Sequence variants of a nanobody designed against RuvA

The target was RuvA from Bacillota, a subunit of the complex that drives Holliday junction branch migration. The site was a mostly helical surface toward its C-terminal end, with both nonpolar and charged side chains. All structures and binding effects described here were predicted by computation, and none is an experimental finding.

Target sequence: MYAYIIGDVKAIYDGEIILENNGIGYRIFSSLSTISEINTYETYKIYTEYIQRDDGVYLYGFSSEEELEFFKKLTKVSSIGPKAAISLLSTLSVNDLKYSIYNNDLDNLTKAPGIGKKSAGRIILELKDKIDLDFTTPDEKTIENPSMDKDFAVEALVNLGYVKNEVEKVINKMDYNNLQLEEIIKLAMKTLENKR

Starting nanobody sequence: ELQLVESGGGLVQAGGSLTVSCAASGRISGIDIEGWSRQAPGKERELVAVILRSGSIVYADTVKGRFTISRDNAKNTLYLQMNSLKPEDTAMYYCAAMFLRGGVNIYWGQGTQVTVSG

The predicted pose of the binder on its target:
Amino acid sequence: MYAYIIGDVKAIYDGEIILENNGIGYRIFSSLSTISEINTYETYKIYTEYIQRDDGVYLYGFSSEEELEFFKKLTKVSSIGPKAAISLLSTLSVNDLKYSIYNNDLDNLTKAPGIGKKSAGRIILELKDKIDLDFTTPDEKTIENPSMDKDFAVEALVNLGYVKNEVEKVINKMDYNNLQLEEIIKLAMKTLENKR
Amino acid sequence: ELQLVESGGGLVQAGGSLTVSCAASGRISGIDIEGWSRQAPGKERELVAVILRSGSIVYADTVKGRFTISRDNAKNTLYLQMNSLKPEDTAMYYCAAMFLRGGVNIYWGQGTQVTVSG
Repeated sequence: MYAYIIGDVKAIYDGEIILENNGIGYRIFSSLSTISEINTYETYKIYTEYIQRDDGVYLYGFSSEEELEFFKKLTKVSSIGPKAAISLLSTLSVNDLKYSIYNNDLDNLTKAPGIGKKSAGRIILELKDKIDLDFTTPDEKTIENPSMDKDFAVEALVNLGYVKNEVEKVINKMDYNNLQLEEIIKLAMKTLENKR
Repeated sequence: ELQLVESGGGLVQAGGSLTVSCAASGRISGIDIEGWSRQAPGKERELVAVILRSGSIVYADTVKGRFTISRDNAKNTLYLQMNSLKPEDTAMYYCAAMFLRGGVNIYWGQGTQVTVSG
């Protein structure tokens, strides 16, 4: 049906976005990860999936193709519907989900509301051979959650023994232009050690 | 459950050399950062050296040029070779491994004592 919709965000409700395109307001159900990346009265490209159910048609959408594709994989797992898939994507990043499945980490998957050990085990069983841990071809991280990476970088460096206030000063001055979490941490460490 | 066991600490004369090692066992897949920190008596724990998943290495400024961190992947063992040791290098040396997926989780070893006499 629609692969994506480009439009203006007119409203954000609990778990849904109203995206207006040419006078049509699309009700799009989404993850907290996508919702955290958007603001009302701004224009976004939202990748969408139509799901037809007995009680109507539902439009699901995400700020990245990777998140949409993983949503589609999750909804194909037995006993995992769109609500459960949204819960997983709202709780864990796509990369975190992939690594949890690869490593048989049921405890991490059950952090998502509505996901018990039985469902987590089924997700791992059905998706383990279908996930791609491609580390040589970076995706386009145009809609990563940069504030989450910043918080993780600060937490990591504090755990390694750096002073939080000094870490924050360094992190806040950094250009996050397409840097991954490891790269942010590496550069921050070099600065904190005053390499000269 | 990931377990880290340090060894190789001891007493060494100033100017001498010592290598400490950290054997990792249990759940070792997916470590993002691994390395060494140290804590001298009455002082805060400080970073010594780390290896990132990419292979990039970062040293504390106080040990740069004297210490070398390395990893033997076949043995799942992390090494810290310490040369030109000074009395101020005296500390308990701790191995650390950090996972960054789904939050920050860090595991520490029990530590191994390095004592440098003048």

Residues were numbered sequentially along each chain, without an antibody numbering scheme. In the starting model, the binder's CDR2 lay against target Glu182, Lys186 and Met189, while CDR3 met target residues from Phe152 to Leu160, along with Leu181 and Ile185. Each design was made from, and compared with, the parent sequence, meaning the best sequence up to that point.

Bearing the L100M and G102K mutations in CDR3, the binder was predicted to bind the target with about the same strength. Binder Leu100 had rested against target Leu181 and Ile185. In a shifted pose, methionine kept those contacts and also reached Ala156, suggesting that either nonpolar side chain suited this surface. Neither glycine nor lysine at binder position 102 engaged the target consistently. The parent sequence was retained.

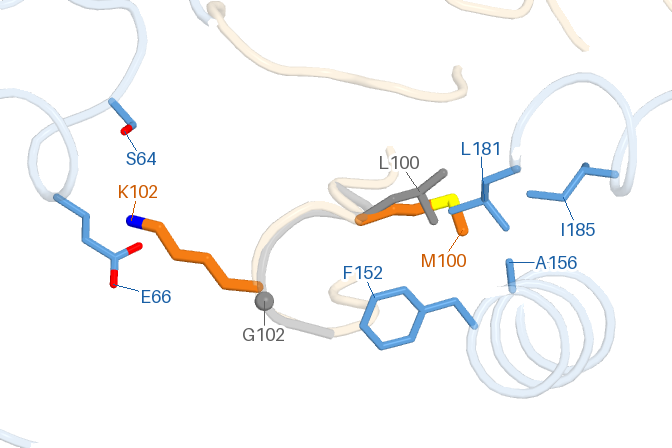
L100M and G102K with target residues including Ala156, Leu181 and Ile185, the old binder laid onto the new pose; in the close-ups, old side chains are gray, new ones orange and target residues blue. In every panel, a dashed line is a polar contact in that particular model; the discussion ignores those that don't recur across predictions.

The S29A mutation in CDR1 was expected to leave the binder about as able to bind the target. Binder Ser29 had no stable partner, whereas Ala29 formed a backbone hydrogen bond to target Tyr102 as the pose moved. That bond brought no evident advantage, and the mutation was not kept.

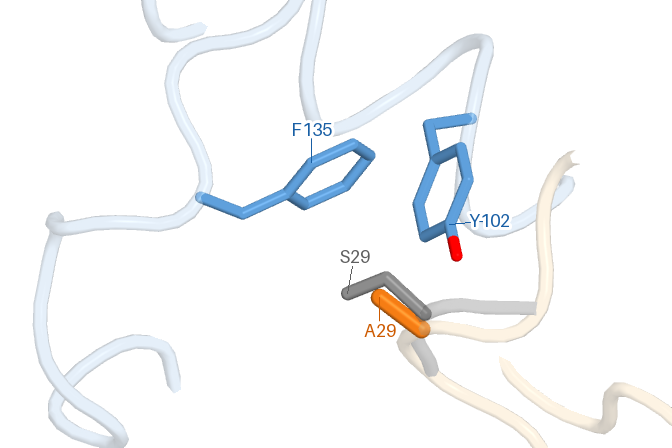
S29A with target Tyr102 and Phe135, the old binder laid onto the new pose.

The next design carried S56E in CDR2, and its predicted affinity improved. Binder Ser56 had hydrogen-bonded to target Lys186. The longer, negatively charged glutamate still lay against Lys186 and formed salt bridges with it and Lys190, so charge pairing was the likely source of the gain. The pose also shifted, adding backbone hydrogen bonds from binder Leu47 to target Leu160 and from binder Arg53 to target Glu182. Binder Ser54 lost its side-chain hydrogen bond to Glu182, and binder Asp32 came close to the like charge of that residue. This design became the parent sequence.

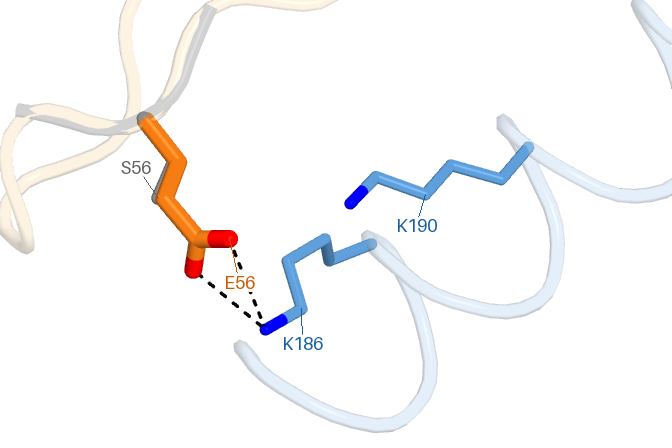
S56E with target Lys186 and Lys190, the old binder laid onto the new pose.

With R27Y in CDR1 and L52Q in CDR2, the binder was predicted to bind far less strongly. The variant could not be placed reliably on the target, so its contacts were unknown. In the parent sequence, binder Arg27 had no lasting contact, while Leu52 lay against target Glu182 and Lys186. A polar glutamine may have been a poor match for the aliphatic portions of those side chains, although the mutations were not tested separately. Both were discarded.

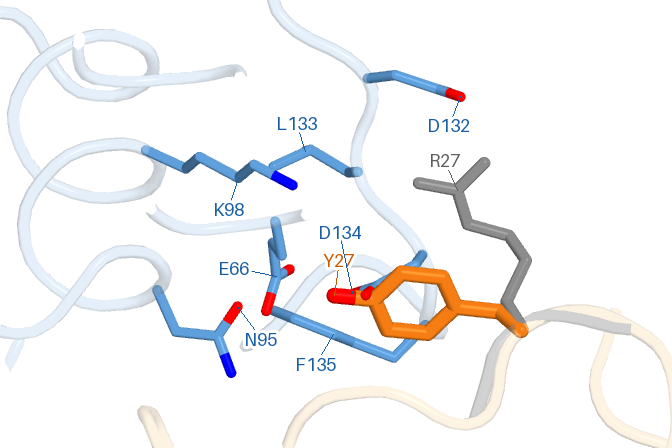
R27Y with target residues including Asp132, Leu133, Asp134 and Phe135, the variant laid onto the earlier design's pose.

The R53T and S54T mutations in CDR2 were expected to leave the binder less able to bind the target. Binder Arg53 and Ser54 had each made a backbone hydrogen bond to target Glu182. After a change in pose, Thr53 kept its bond and added side-chain hydrogen bonding and packing with Glu182, but Thr54 only grazed that residue. These mixed changes did not clearly explain the decline, and the parent sequence stood.

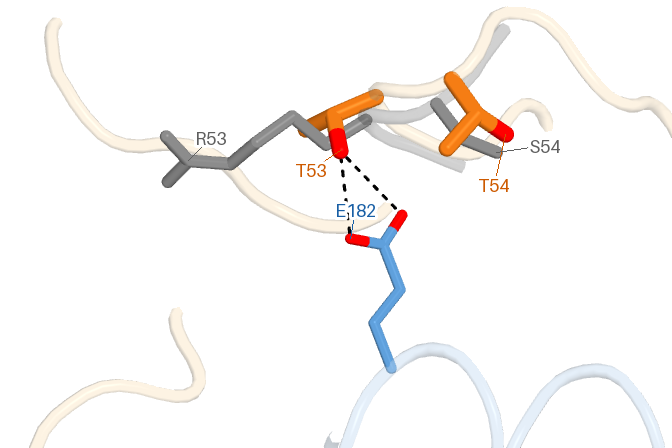
R53T and S54T with target Glu182, the old binder laid onto the new pose.

M98I and F99I were introduced together in CDR3, and computed affinity was roughly maintained. Binder Met98 had contacted target Ala156 and Leu160, whereas the shorter, branched isoleucine met only Leu160 in the adjusted pose. Binder Phe99 had no persistent contact, and Ile99 merely brushed target Phe135. The reach from position 98 to Ala156 therefore appeared dispensable. Neither mutation was carried forward.

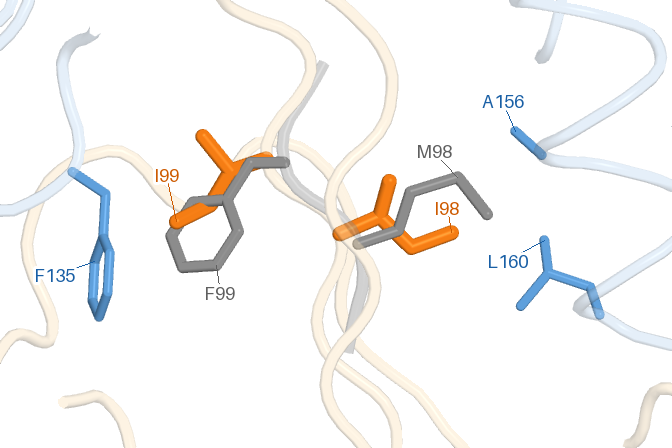
M98I and F99I with target Phe135, Ala156 and Leu160.

Bearing L52F and S54D in CDR2, the binder was modelled as binding more strongly. Phenylalanine preserved the contacts of binder Leu52 with target Glu182 and Lys186 and extended them to the nonpolar Ile185 and Met189. Binder Asp54 gave up the serine's backbone hydrogen bond to Glu182 and formed a salt bridge with Lys186, though it sat near the negative charge of Glu182. As the pose moved, the packing of binder Leu47 passed from target Leu160 to Met189, and binder Glu56 settled against target Lys190. Broader nonpolar coverage, added charge pairing or both could have accounted for the gain. Both mutations joined S56E in the parent sequence.

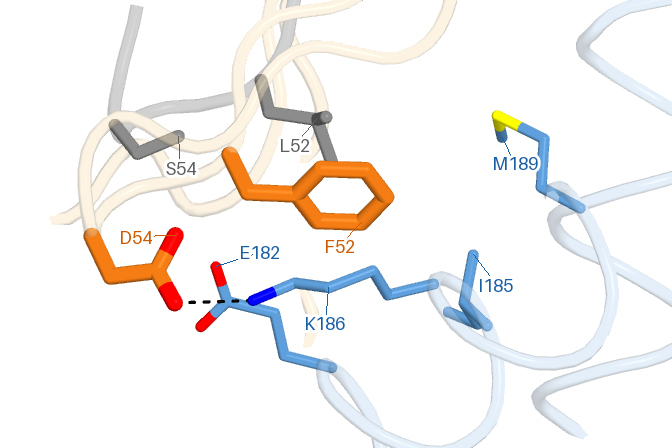
L52F and S54D with target Glu182, Ile185, Lys186 and Met189.

The variant with I33M in CDR1 and V58E in CDR2 was predicted to be less able to bind the target. Both binder positions kept their partners, target Ile185 for position 33 and target Met189 and Lys190 for position 58. Glu58 formed no salt bridge with the lysine, so it may have placed an uncompensated charge beside the methionine. The altered pose restored packing of binder Leu47 against target Leu160, but binder Phe52 left target Ile185, binder Arg53 lost its bond to target Glu182, and binder Glu56 no longer packed against Lys190. Either mutation could have been responsible, and neither was kept.

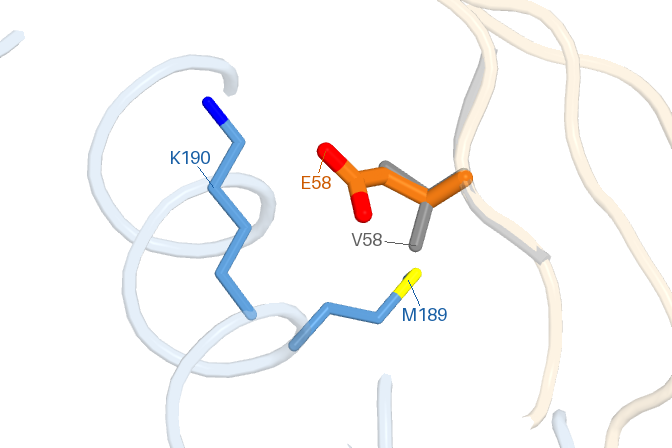
V58E with target Met189 and Lys190, the old binder laid onto the new pose.

The next design combined M98D and V104I in CDR3, and predicted affinity worsened sharply. Binder Ile104 contacted target Phe152, Glu155 and Ala156, as valine had. Binder Asp98, however, scarcely reached Ala156 and lost the methionine's contact with target Leu160. The pose shifted, with loss of the backbone hydrogen bond between binder Leu47 and Leu160 and of the packing between binder Arg101 and target Glu140. A carboxylate facing a nonpolar patch was the more plausible cause, although it was not isolated. The parent sequence was unchanged.

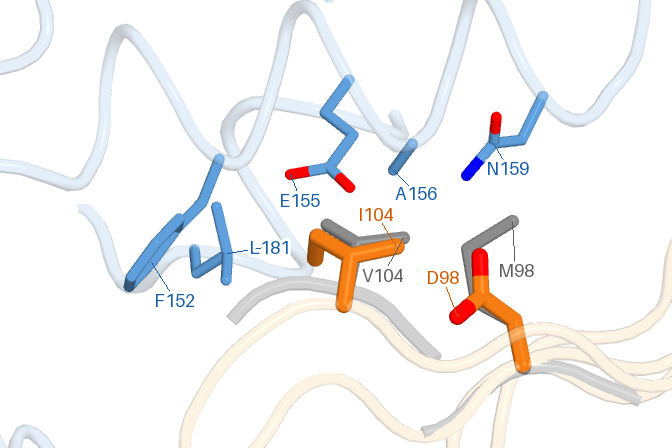
M98D and V104I with target Phe152, Glu155, Ala156, Asn159 and Leu181, the old binder laid onto the new pose.

With R101K in CDR3, the binder was computed to bind with essentially unchanged strength. Binder Arg101 had lain against target Phe135 and Glu140 and formed a salt bridge with the latter. Lysine kept the charge but held no steady contact in the new pose, which suggested that these interactions contributed little. Arginine was retained.

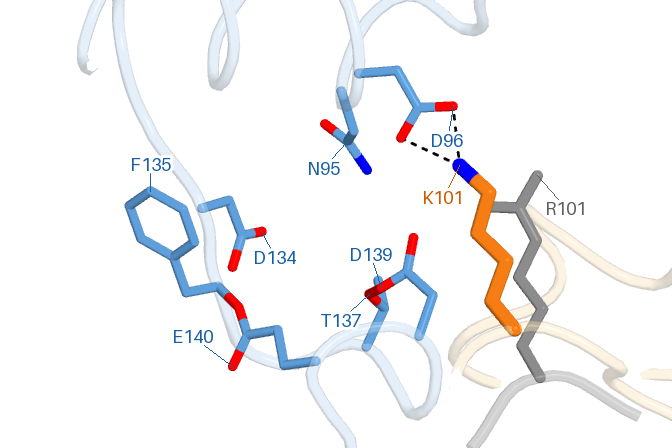
R101K with target residues including Phe135, Thr137, Asp139 and Glu140.

The F52L and E56S mutations, which restored starting residues in CDR2, were expected to leave the binder less able to bind the target. In a shifted pose, binder Leu52 contacted target Lys186 and Met189 but lacked the ring's contacts with Glu182 and Ile185. Binder Ser56 only skimmed Lys186, and the glutamate's salt bridges to target Lys186 and Lys190 were gone. Binder Leu47 also moved its packing from Met189 back to target Leu160. The result agreed with the earlier effect of S56E alone but did not establish the separate worth of Phe52. The parent sequence kept Phe52 and Glu56.

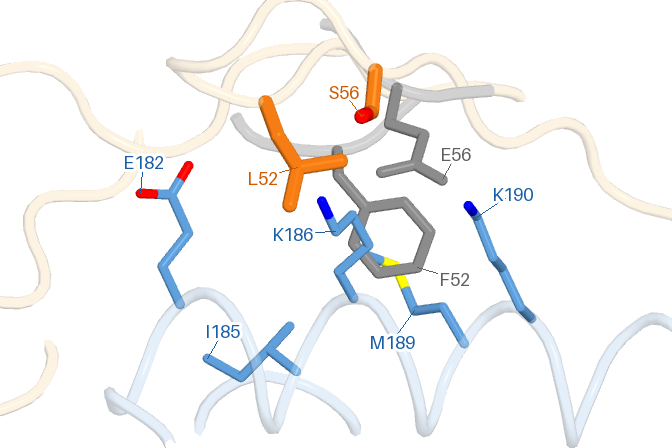
F52L and E56S with target Glu182, Ile185, Lys186, Met189 and Lys190.

E56D was then introduced alone, and modelled affinity stayed about the same. Although shorter, binder Asp56 still formed salt bridges with target Lys186 and Lys190. It no longer packed against Lys190, and as the pose moved, binder Arg101 lost its packing with target Glu140. Negative charge thus seemed to matter more than length at position 56. Glutamate remained in the parent sequence.

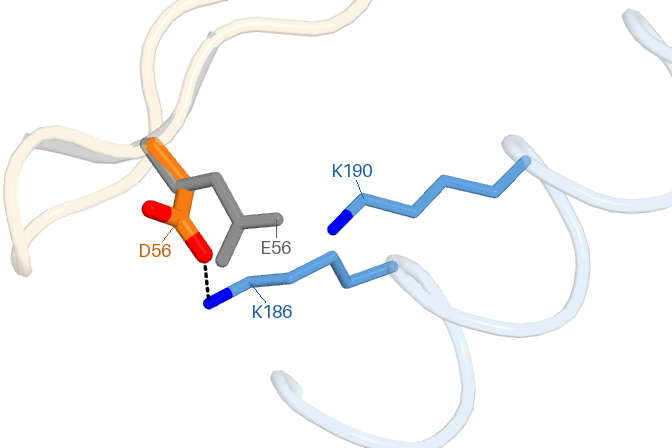
E56D with target Lys186 and Lys190, the old binder laid onto the new pose.

Bearing E34L in CDR1 and M98V in CDR3, the binder was predicted to bind the target more strongly. Binder position 34 had no consistent target contact before or after. Binder Val98 only lightly touched target Leu160, where methionine had packed against Ala156 and Leu160, and binder Arg101 lost its packing with target Glu140. The contacts therefore did not explain the gain. Removing the charge at position 34 may have helped indirectly, but neither mutation was examined alone. Both entered the parent sequence.

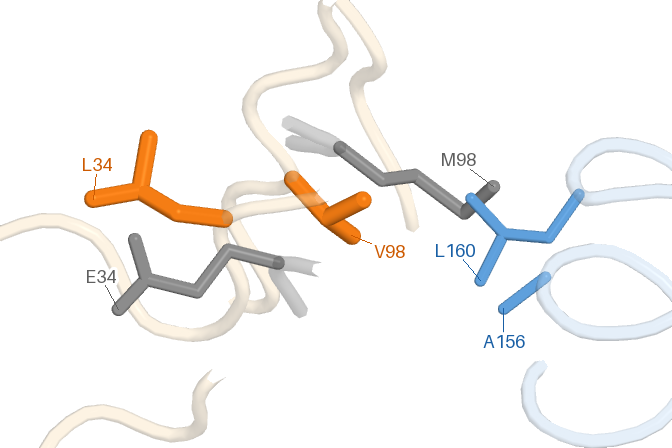
E34L and M98V with target Ala156 and Leu160.

The variant with G55L and Y59P in CDR2 was expected to be less able to bind the target. Direct contacts hardly changed: binder position 55 still had no regular partner, and position 59 remained in marginal contact with target Glu193. The pose shifted, however, and binder Leu47 lost its backbone hydrogen bond with target Leu160 and its packing against Met189, while binder Phe99 gained contact with target Thr137. Replacing glycine and introducing proline both restrict the backbone, so either may have distorted CDR2. The mutations were set aside.

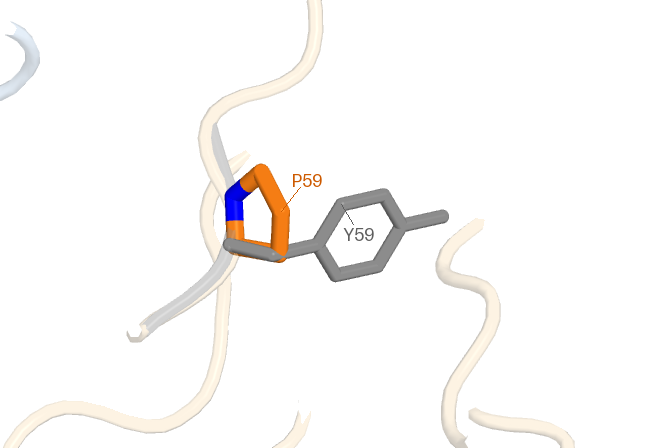
Y59P, the old binder laid onto the new pose, with no target residue close enough to be drawn.

S29K in CDR1 was combined with V50K in CDR2, and predicted affinity fell steeply. No dependable pose emerged for this design. Binder Ser29 had no stable target contact and had earlier tolerated alanine, whereas Val50 sat against target Met189. Burying a long, charged lysine at that nonpolar contact was the likelier cause, though an effect of S29K could not be excluded. Neither mutation was adopted.

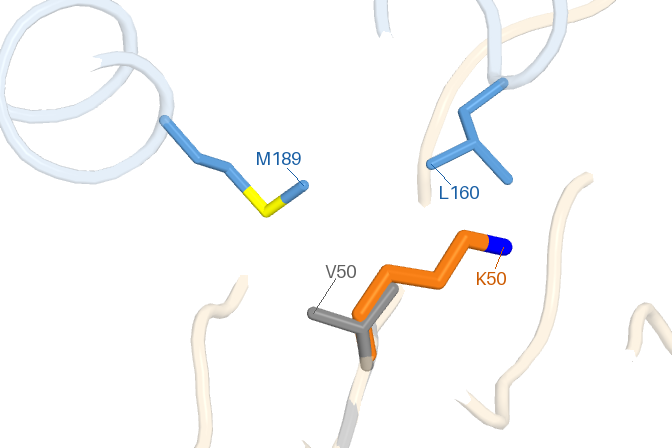
V50K with target Leu160 and Met189, the variant laid onto the earlier design's pose.

The best design overall carried E34L, L52F, S54D, S56E and M98V. It was predicted to bind far better than the starting nanobody, and its interface was modelled with moderate confidence.

Final nanobody sequence: ELQLVESGGGLVQAGGSLTVSCAASGRISGIDILGWSRQAPGKERELVAVIFRDGEIVYADTVKGRFTISRDNAKNTLYLQMNSLKPEDTAMYYCAAVFLRGGVNIYWGQGTQVTVSG

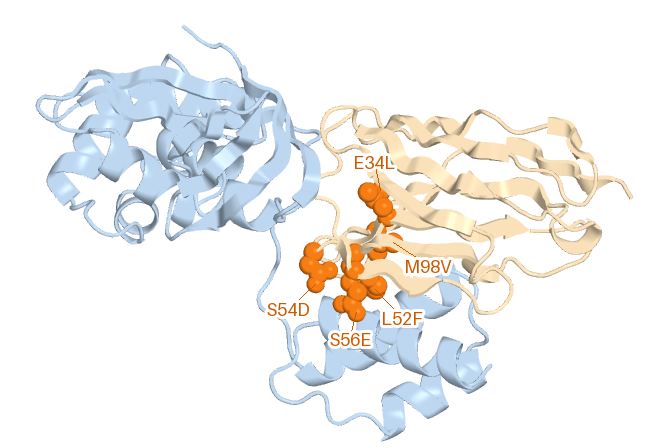
The whole final complex, with the target pale blue, the binder pale orange and the side chains that differ from the start shown as orange spheres.

Taken together, the predictions favored a binder that combined acidic and nonpolar side chains along the target helix bearing Glu182 to Lys190. The clearest preference was for glutamate or aspartate at binder position 56, facing target Lys186 and Lys190. Binder Phe52, reaching target Ile185 and Met189, and binder Asp54, paired with Lys186, were favored as a pair, as were binder Leu34 and Val98. Nonpolar residues carried much of the remaining interface: binder Ile33 and Leu100 against target Ile185, binder Leu47, Val50 and Val58 against target Met189, and binder Val104 against target Phe152 and Ala156. The binder framework held target Leu160, with Ser37 and Leu47 hydrogen-bonded to its backbone and Trp108 packed against it. Methionine, isoleucine and valine were all accommodated at binder position 98, as were leucine and methionine at 100.

The predictions disfavored designs that put charge against nonpolar target residues, through binder Lys50, Glu58 or Asp98. They also disfavored those with glutamine at 52, threonines at 53 and 54, or leucine at 55 with proline at 59. Each of these cautions rested on paired mutations, so the share of any single residue remained an inference.